Exploring a minibinder's interface with a MarR family protein

The target is a MarR family protein from Weissella.

Target sequence: MTNREELFMTAYMDVVEKFMQLNRRAVTTQFQDYKHAEVETVALVGQLDQPNVTELAEATGMTRGGVTKLMNKLVEKDLVVAFQKPANKKERYFRLTESGEELNRRHEALHNDIYARDEAIFATLSDTELNQMLAFAQTLTDHFDDRLQQDKD

Starting minibinder sequence: MDIKEKMKKEMEKIVEIAKELLEQGELTKETLEEFQAIAEIIHEYSGNGIAALYELEEIEDELE

In silico complex, binder last:
């Protein structure tokens, strides 16, 4: 008799692998000319509305030097434009170009398509079923975290 | 600990492992692509993955 626990873990790993394949294919198809960090940073500039280097470093967790290097690449690709504000002449601020806005719209459309692709699966679940799955996912996460801590010791 | 912060720390570990493998001459393109896929998924759910994606893409440029 197959252990249901082994069957579940095998099926779960297969689901994760297929999810990763689908999402990576969608990203590579839509954004072949850009690095993923570039696309996500364009989206972040749109979300933050005219951020400076300090705000981008805080939001990304990157160093200021890393942010500067990345933003210079986005300026070269005509996805953002740098400018100064009178109140803070030492800080570079960024806004999206028209091309950057179009890239951001494509990014939003991709995320909406991914969500819509998978939404029907969740519609087959009752609230009770979904909550049980969430609780188990947390239990499993806690178990792996405990094991990972023990392996470091 | 907040789940988003936990995911950010896991992405930092992935980057550290990739850097270590690169320094040892053991990083393959296939392994790097696996790390990138993990960071992409974690970023999708946490929003905190740009630093990891950037670092892995810099490593990719070094690896060729």
């Amino acid at each position: 008799m197959t252990n249901r626990e082994e069957l579940f873990m095998t099926a779960y790993m297969d689901v994760v692998e297929k999810f990763m394949q689908l999402n990576r294919r969608a990203v590579t198809t839509q954004f072949q000319d850009y690095k993923h960090a570039e696309v996500e940073t364009v989206a972040l500039v749109g979300q933050l509305d005219q951020p400076n280097v300090t705000e981008l470093a805080e939001a990304t967790g990157m160093t200021r030097g890393g942010v500067t290097k990345l933003m210079n690449k986005l300026v070269e690709k005509d996805l953002v434009v740098a400018f100064q504000k009178p109140a803070n002449k030492k800080e570079r601020y960024f806004r999206l170009t028209e091309s950057g806005e179009e890239l951001n719209r494509r990014h939003e459309a991709l995320h909406n398509d991914i969500y819509a692709r998978d939404e029907a699966i969740f519609a087959t679940l009752s609230d009770t079923e979904l909550n049980q799955m969430l609780a188990f996912a947390q239990t499993l996460t806690d178990h792996f975290d405990d094991r990972l801590q023990q392996d470091k010791d | 600990m907040d789940i988003k912060e936990k995911m950010k720390k896991e992405m930092e570990k992935i980057v550290e492992i990739a850097k270590e493998l690169l320094e040892q001459g053991e990083l393959t393109k296939e392994t790097l692509e696996e790390f990138q896929a993990i960071a992409e998924i974690i970023h999708e759910y946490s929003g905190n993955g740009i630093a990891a994606l950037y670092e892995l893409e810099e490593i990719e440029d070094e690896l060729e």

The structures and binding effects described here, however plausible, are computed predictions and not measurements.

What happens when H43, in the second helix of the starting binder, becomes lysine (H43K)?

Result: The swap is predicted to impair binding. H43 rests against the target's E40 and forms a hydrogen bond with it. Lysine might seem a natural partner for glutamate, but this candidate cannot be placed reliably on the target, so its contacts are unknown. The histidine ring may supply a fit that a flexible, charged chain cannot. H43 stays.

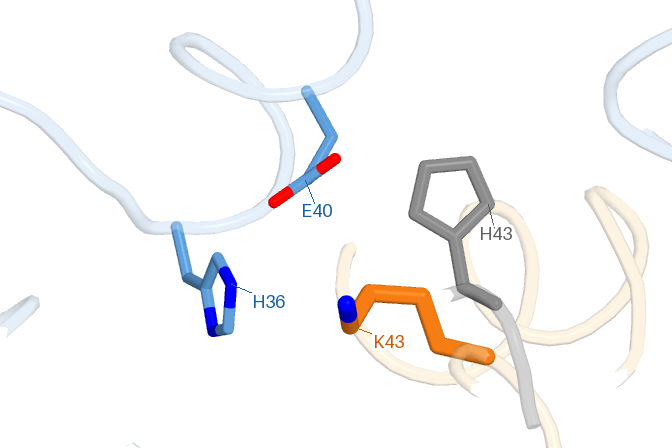
H43K near target residues H36 and E40, with the old side chain in gray, the new one in orange and the target's residues in blue. Each close-up shows one of several predicted models, with close polar atoms joined by dashes; the description keeps to bonds found in a majority of the models.

How does the starting design respond to A51Y, in its third helix?

Result: This candidate is predicted to bind far more weakly. A51 only grazes the target's T60, G61 and M62, and with tyrosine there is no dependable model of the complex. A likely explanation is that the site has too little room for a large ring. The starting design remains the best so far.

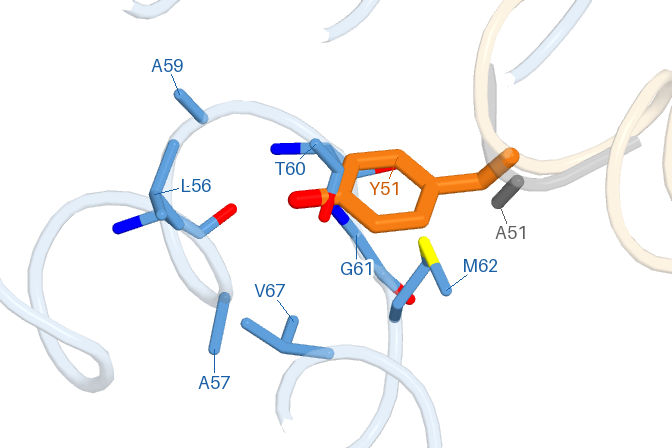
A51Y laid onto the earlier design's pose, with target residues including T60, G61 and M62.

What does E44F, a change from acidic to aromatic in the binder's second helix, do?

Result: The modelled interaction gets much stronger. E44 hardly reaches the target's H111, whereas F44 lies against H111, I114 and Y115. These target residues offer rings and a branched hydrocarbon, which probably suit phenylalanine better than a charged group. Elsewhere, the binder's Q36 gains a hydrogen bond to the target's R24. E44F is carried forward.

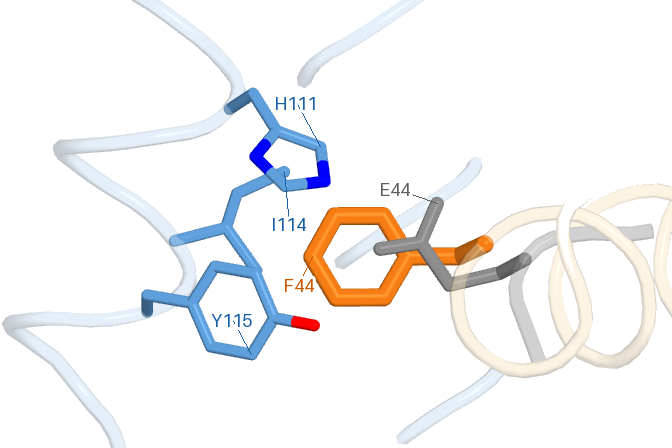
E44F with target residues H111, I114 and Y115.

With F44 in place, how does E40Y in the same binder helix fare?

Result: Predicted binding is about the same. The binder's E40 forms a salt bridge with the target's R24, and it touches and hydrogen-bonds to the target's H36. Tyrosine instead lies against the target's V27, H36 and E40, with a hydrogen bond to that glutamate, while the binder's Q36 loses its bond to R24. Gains and losses appear to cancel, and the swap is not kept.

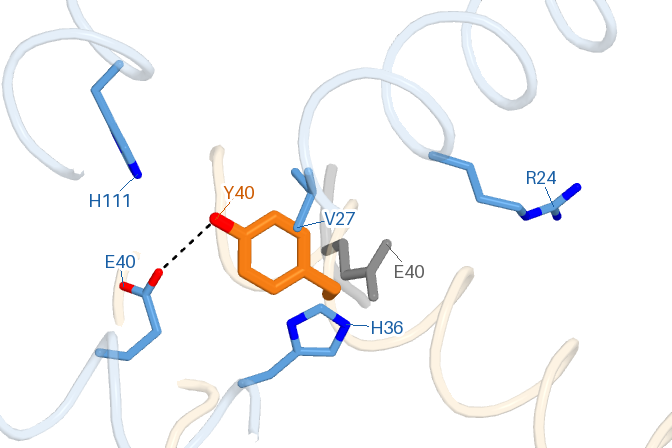
The binder's E40Y with target residues R24, V27, H36, E40 and H111.

What follows from I50Y in the binder's third helix?

Result: The swap is predicted to be tolerated, without a gain. Tyrosine meets the same target residues as isoleucine, namely E40, L44 and T60, and the binder's A51 now settles against the target's M62. The larger side chain seems to do much the same job, so I50 stays.

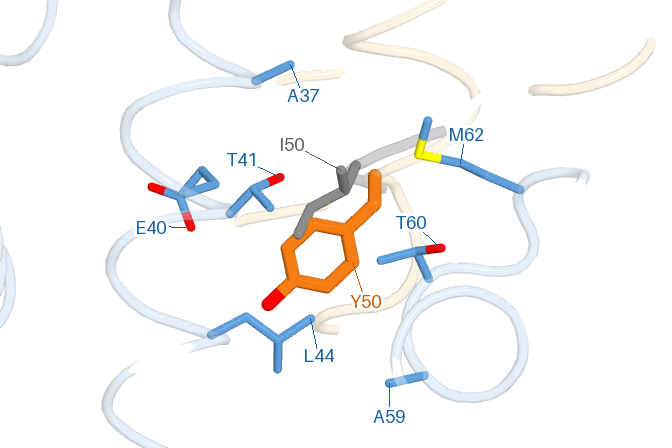
I50Y among target residues including E40, L44, T60 and M62.

What if the binder's F44 is exchanged for valine (F44V)?

Result: The modelled interaction is weaker than that of the best design so far. The ring's packing against the target's H111, I114 and Y115 disappears, and valine merely brushes the target's F19 and N23. In this design, at least, nothing seems to make up for the lost contact. F44 is retained.

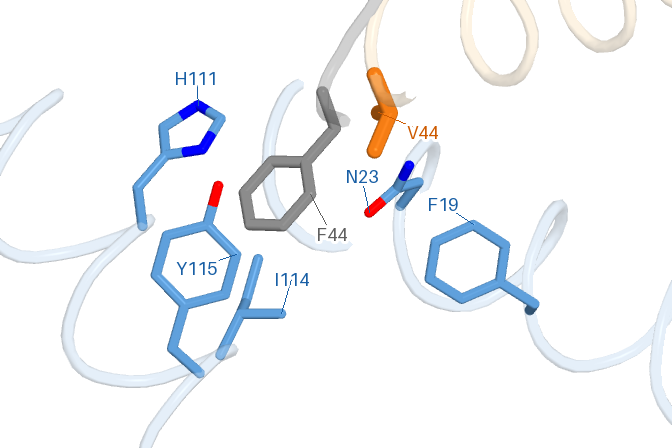
F44V with target residues F19, N23, H111, I114 and Y115.

Over in the binder's first helix, what is the effect of K6R?

Result: Predicted binding hardly changes. Lysine makes only glancing contact with the target's T141 and D145, while arginine forms a salt bridge with D145. Such pairs often add little when water competes for both charges, which may be the case here. The swap is left behind.

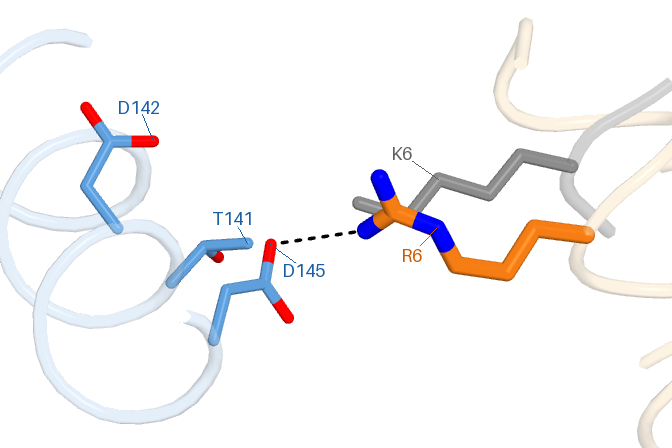
K6R with target residues T141, D142 and D145.

How does E57D, which shortens an acidic side chain in the binder's third helix, turn out?

Result: It is predicted to improve binding. Both residues hydrogen-bond to the backbone of the target's H36 and A37 and lie against its K35 and H36, though aspartate gives up the packing against the target's A37. The shorter chain may hold those bonds at a lower cost in flexibility.

The binder's second helix also changes contacts. Its E34 gains a salt bridge to the target's R24, while its Q36 and E40 lose their bonds to R24 and come to rest against the target's H36 and V27, respectively. The benefit therefore need not be purely local. E57D joins E44F in the best design so far.

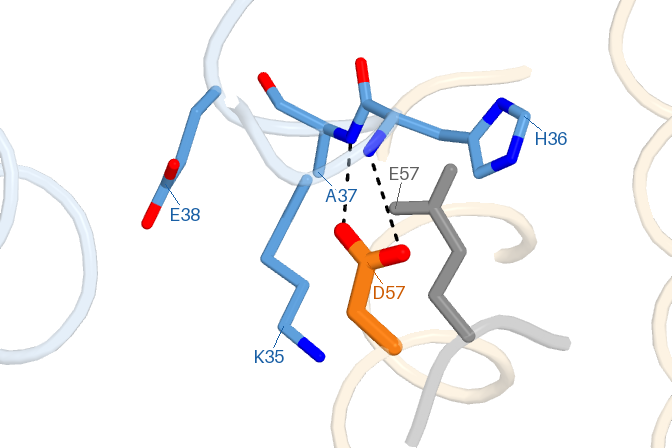
E57D with target residues K35, H36, A37 and E38.

What comes of trimming the binder's I50 to valine (I50V) in this design?

Result: The candidate is predicted to bind about as well. Valine still touches the target's T60 but no longer reaches its E40 or L44. The binder's A37 and E40 also lose their packing against the target's R24 and V27, respectively. The contacts do not explain why these losses cost so little. I50 is kept.

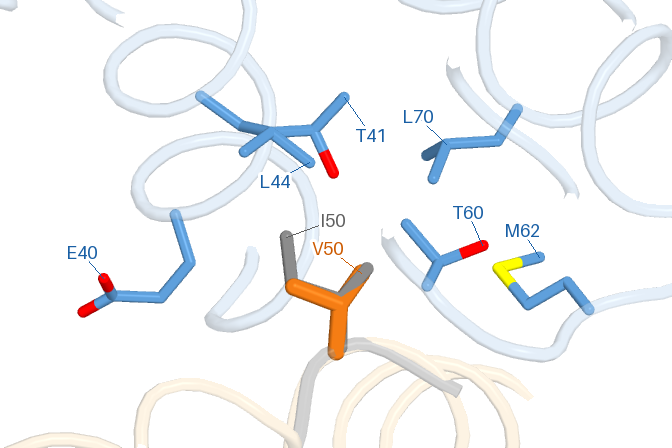
I50V among target residues including E40, L44 and T60.

How does I38M, in the binder's second helix, compare with the best design so far?

Result: The modelled interaction is about equally strong. Either side chain sits against the target's M20, suggesting that both provide adequate nonpolar surface. The salt bridge between the binder's E34 and the target's R24 is lost with no evident penalty. The swap is not adopted.

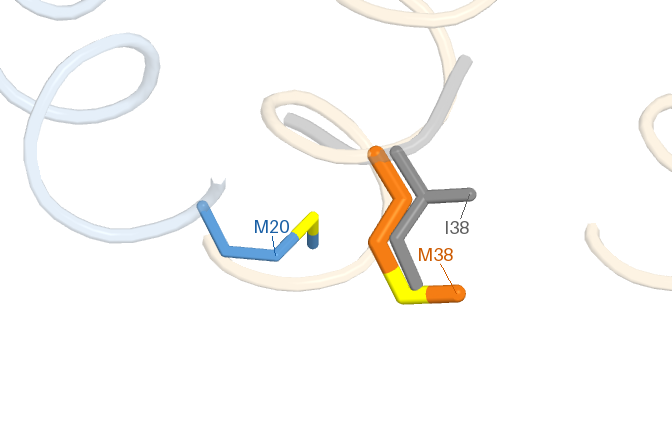
I38M beside the target's M20.

What happens when A37E places a negative charge at the neighboring binder position?

Result: The effect on binding is predicted to be neutral. Alanine rests against the target's R24. Glutamate keeps that contact, adds a salt bridge to it and reaches the target's V27 and T28, while the binder's I41 also meets R24. Since the binder's E34 already pairs with this arginine, another acid may be redundant. The binder keeps A37.

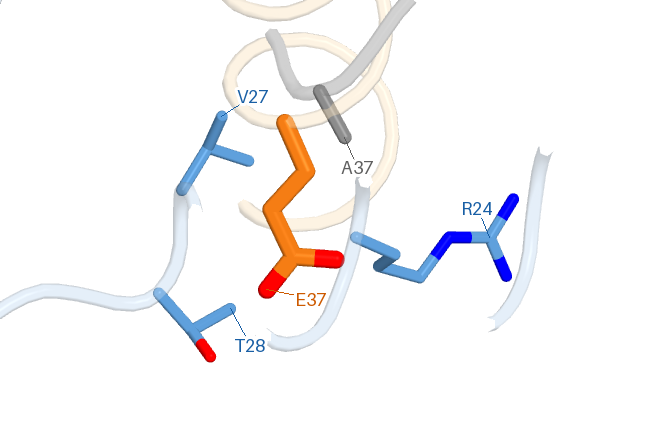
A37E with target residues R24, V27 and T28.

What does removing a charge from the binder's third helix with E58Q do?

Result: The swap is predicted to be tolerated, with binding much as before. E58 forms salt bridges with the target's K69 and K73, whereas glutamine has no lasting contact with the target. Those bridges apparently contribute little net attraction, perhaps because water accommodates the lysines just as well. E58 remains.

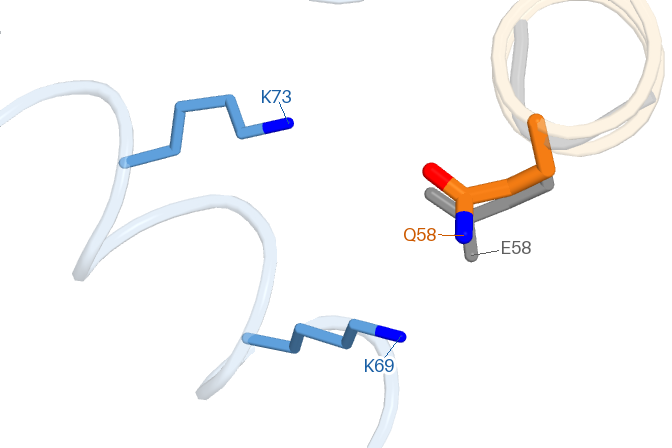
E58Q with target residues K69 and K73.

How does the binder fare with I41M in its second helix?

Result: Predicted affinity stays roughly level. Isoleucine contacts the target's F19, M20 and N23, and methionine keeps only F19 and M20. Covering these two nonpolar residues may be what matters at this position. The best design so far is unchanged.

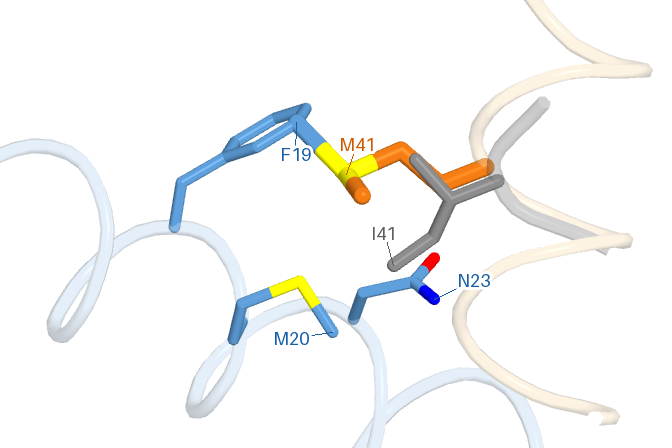
I41M with target residues F19, M20 and N23.

What is the effect of E34D, earlier in the same binder helix?

Result: The candidate is predicted to bind about as tightly as the best design so far. Aspartate preserves the salt bridge that glutamate makes with the target's R24, presumably because the long arginine can adjust to either partner. E34 stays.

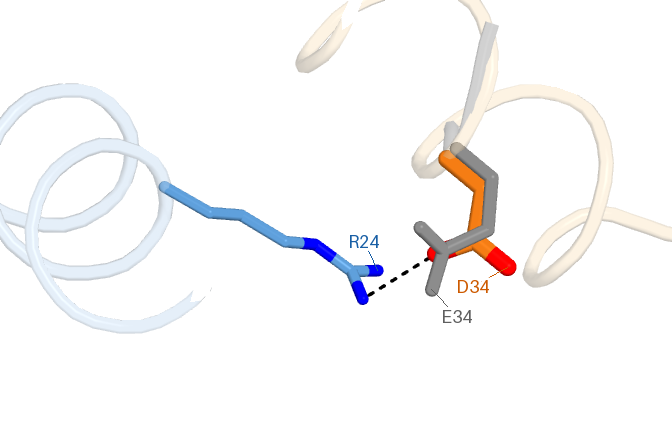
E34D beside the target's R24.

What if the binder's F44 gives way to a flexible methionine (F44M)?

Result: The modelled interaction holds about steady. Methionine lies against the target's H111 and I114 but lacks the ring's contact with Y115. This suggests that an aromatic side chain is not essential here. F44 is nevertheless retained.

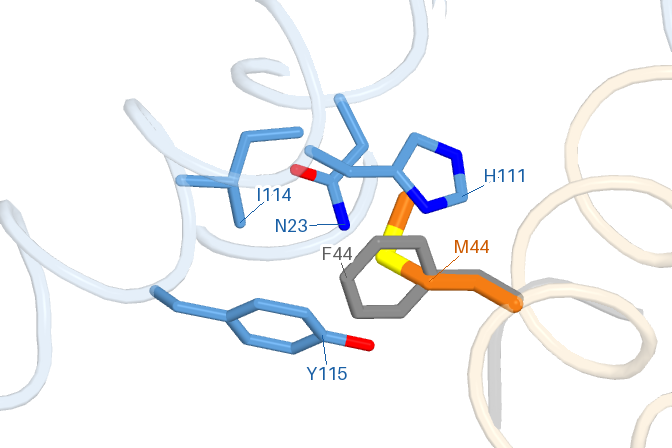
F44M with target residues N23, H111, I114 and Y115.

What does F44V do in the binder that carries D57?

Result: This time predicted binding is about unchanged. Valine again gives up the packing against the target's H111, I114 and Y115, but a backbone hydrogen bond now links position 44 to Y115. That bond, or support from D57, may offset the loss. The two valine candidates differ only at binder position 57, so the value of the ring seems to depend on the rest of the interface. The swap is not carried forward.

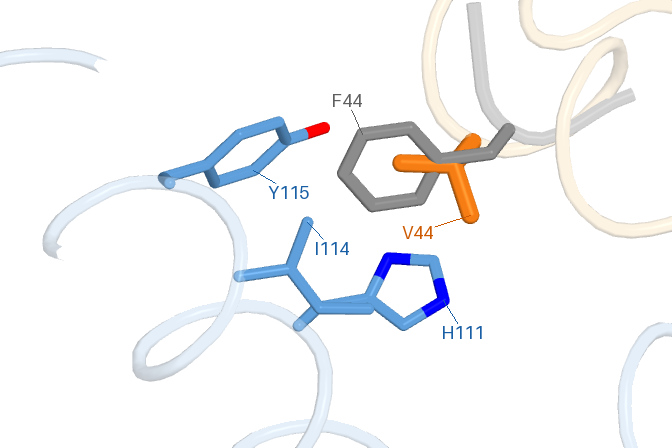
F44V with target residues H111, I114 and Y115.

The best design overall carries E44F and E57D. It is predicted to bind far more tightly than the starting design, and its interface is modelled with confidence.

Final sequence: MDIKEKMKKEMEKIVEIAKELLEQGELTKETLEEFQAIAEIIHFYSGNGIAALYELDEIEDELE

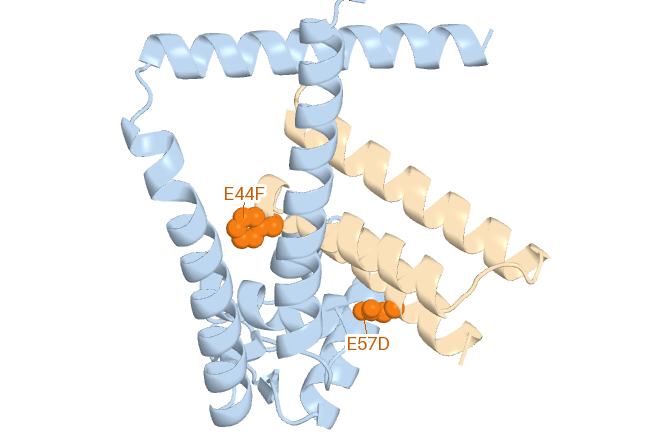
The whole final complex, with the target in pale blue, the binder in pale orange and the side chains changed by E44F and E57D as orange spheres.

Against this target, the predictions favor an interface carried mainly by the binder's second and third helices. At binder position 44, facing the target's H111, I114 and Y115, they favor a nonpolar side chain. Phenylalanine gives the large predicted gain over glutamate, and methionine and valine match it when D57 is present. At position 57 they favor aspartate, bonded to the backbone of the target's H36 and A37. They also favor keeping histidine at 43, against the target's E40, and a small alanine at 51.

Binder positions 38, 41 and 50 accept the other largely nonpolar side chains tried, with the first two covering the target's M20 and the third its T60. Either acid serves at position 34, opposite the target's R24. Adding salt bridges at binder positions 6 and 37, or removing them at 58, makes little predicted difference. The choices the predictions warn against are tyrosine at 51, lysine at 43, a return to glutamate at 44, and valine in place of F44 while position 57 is still glutamate.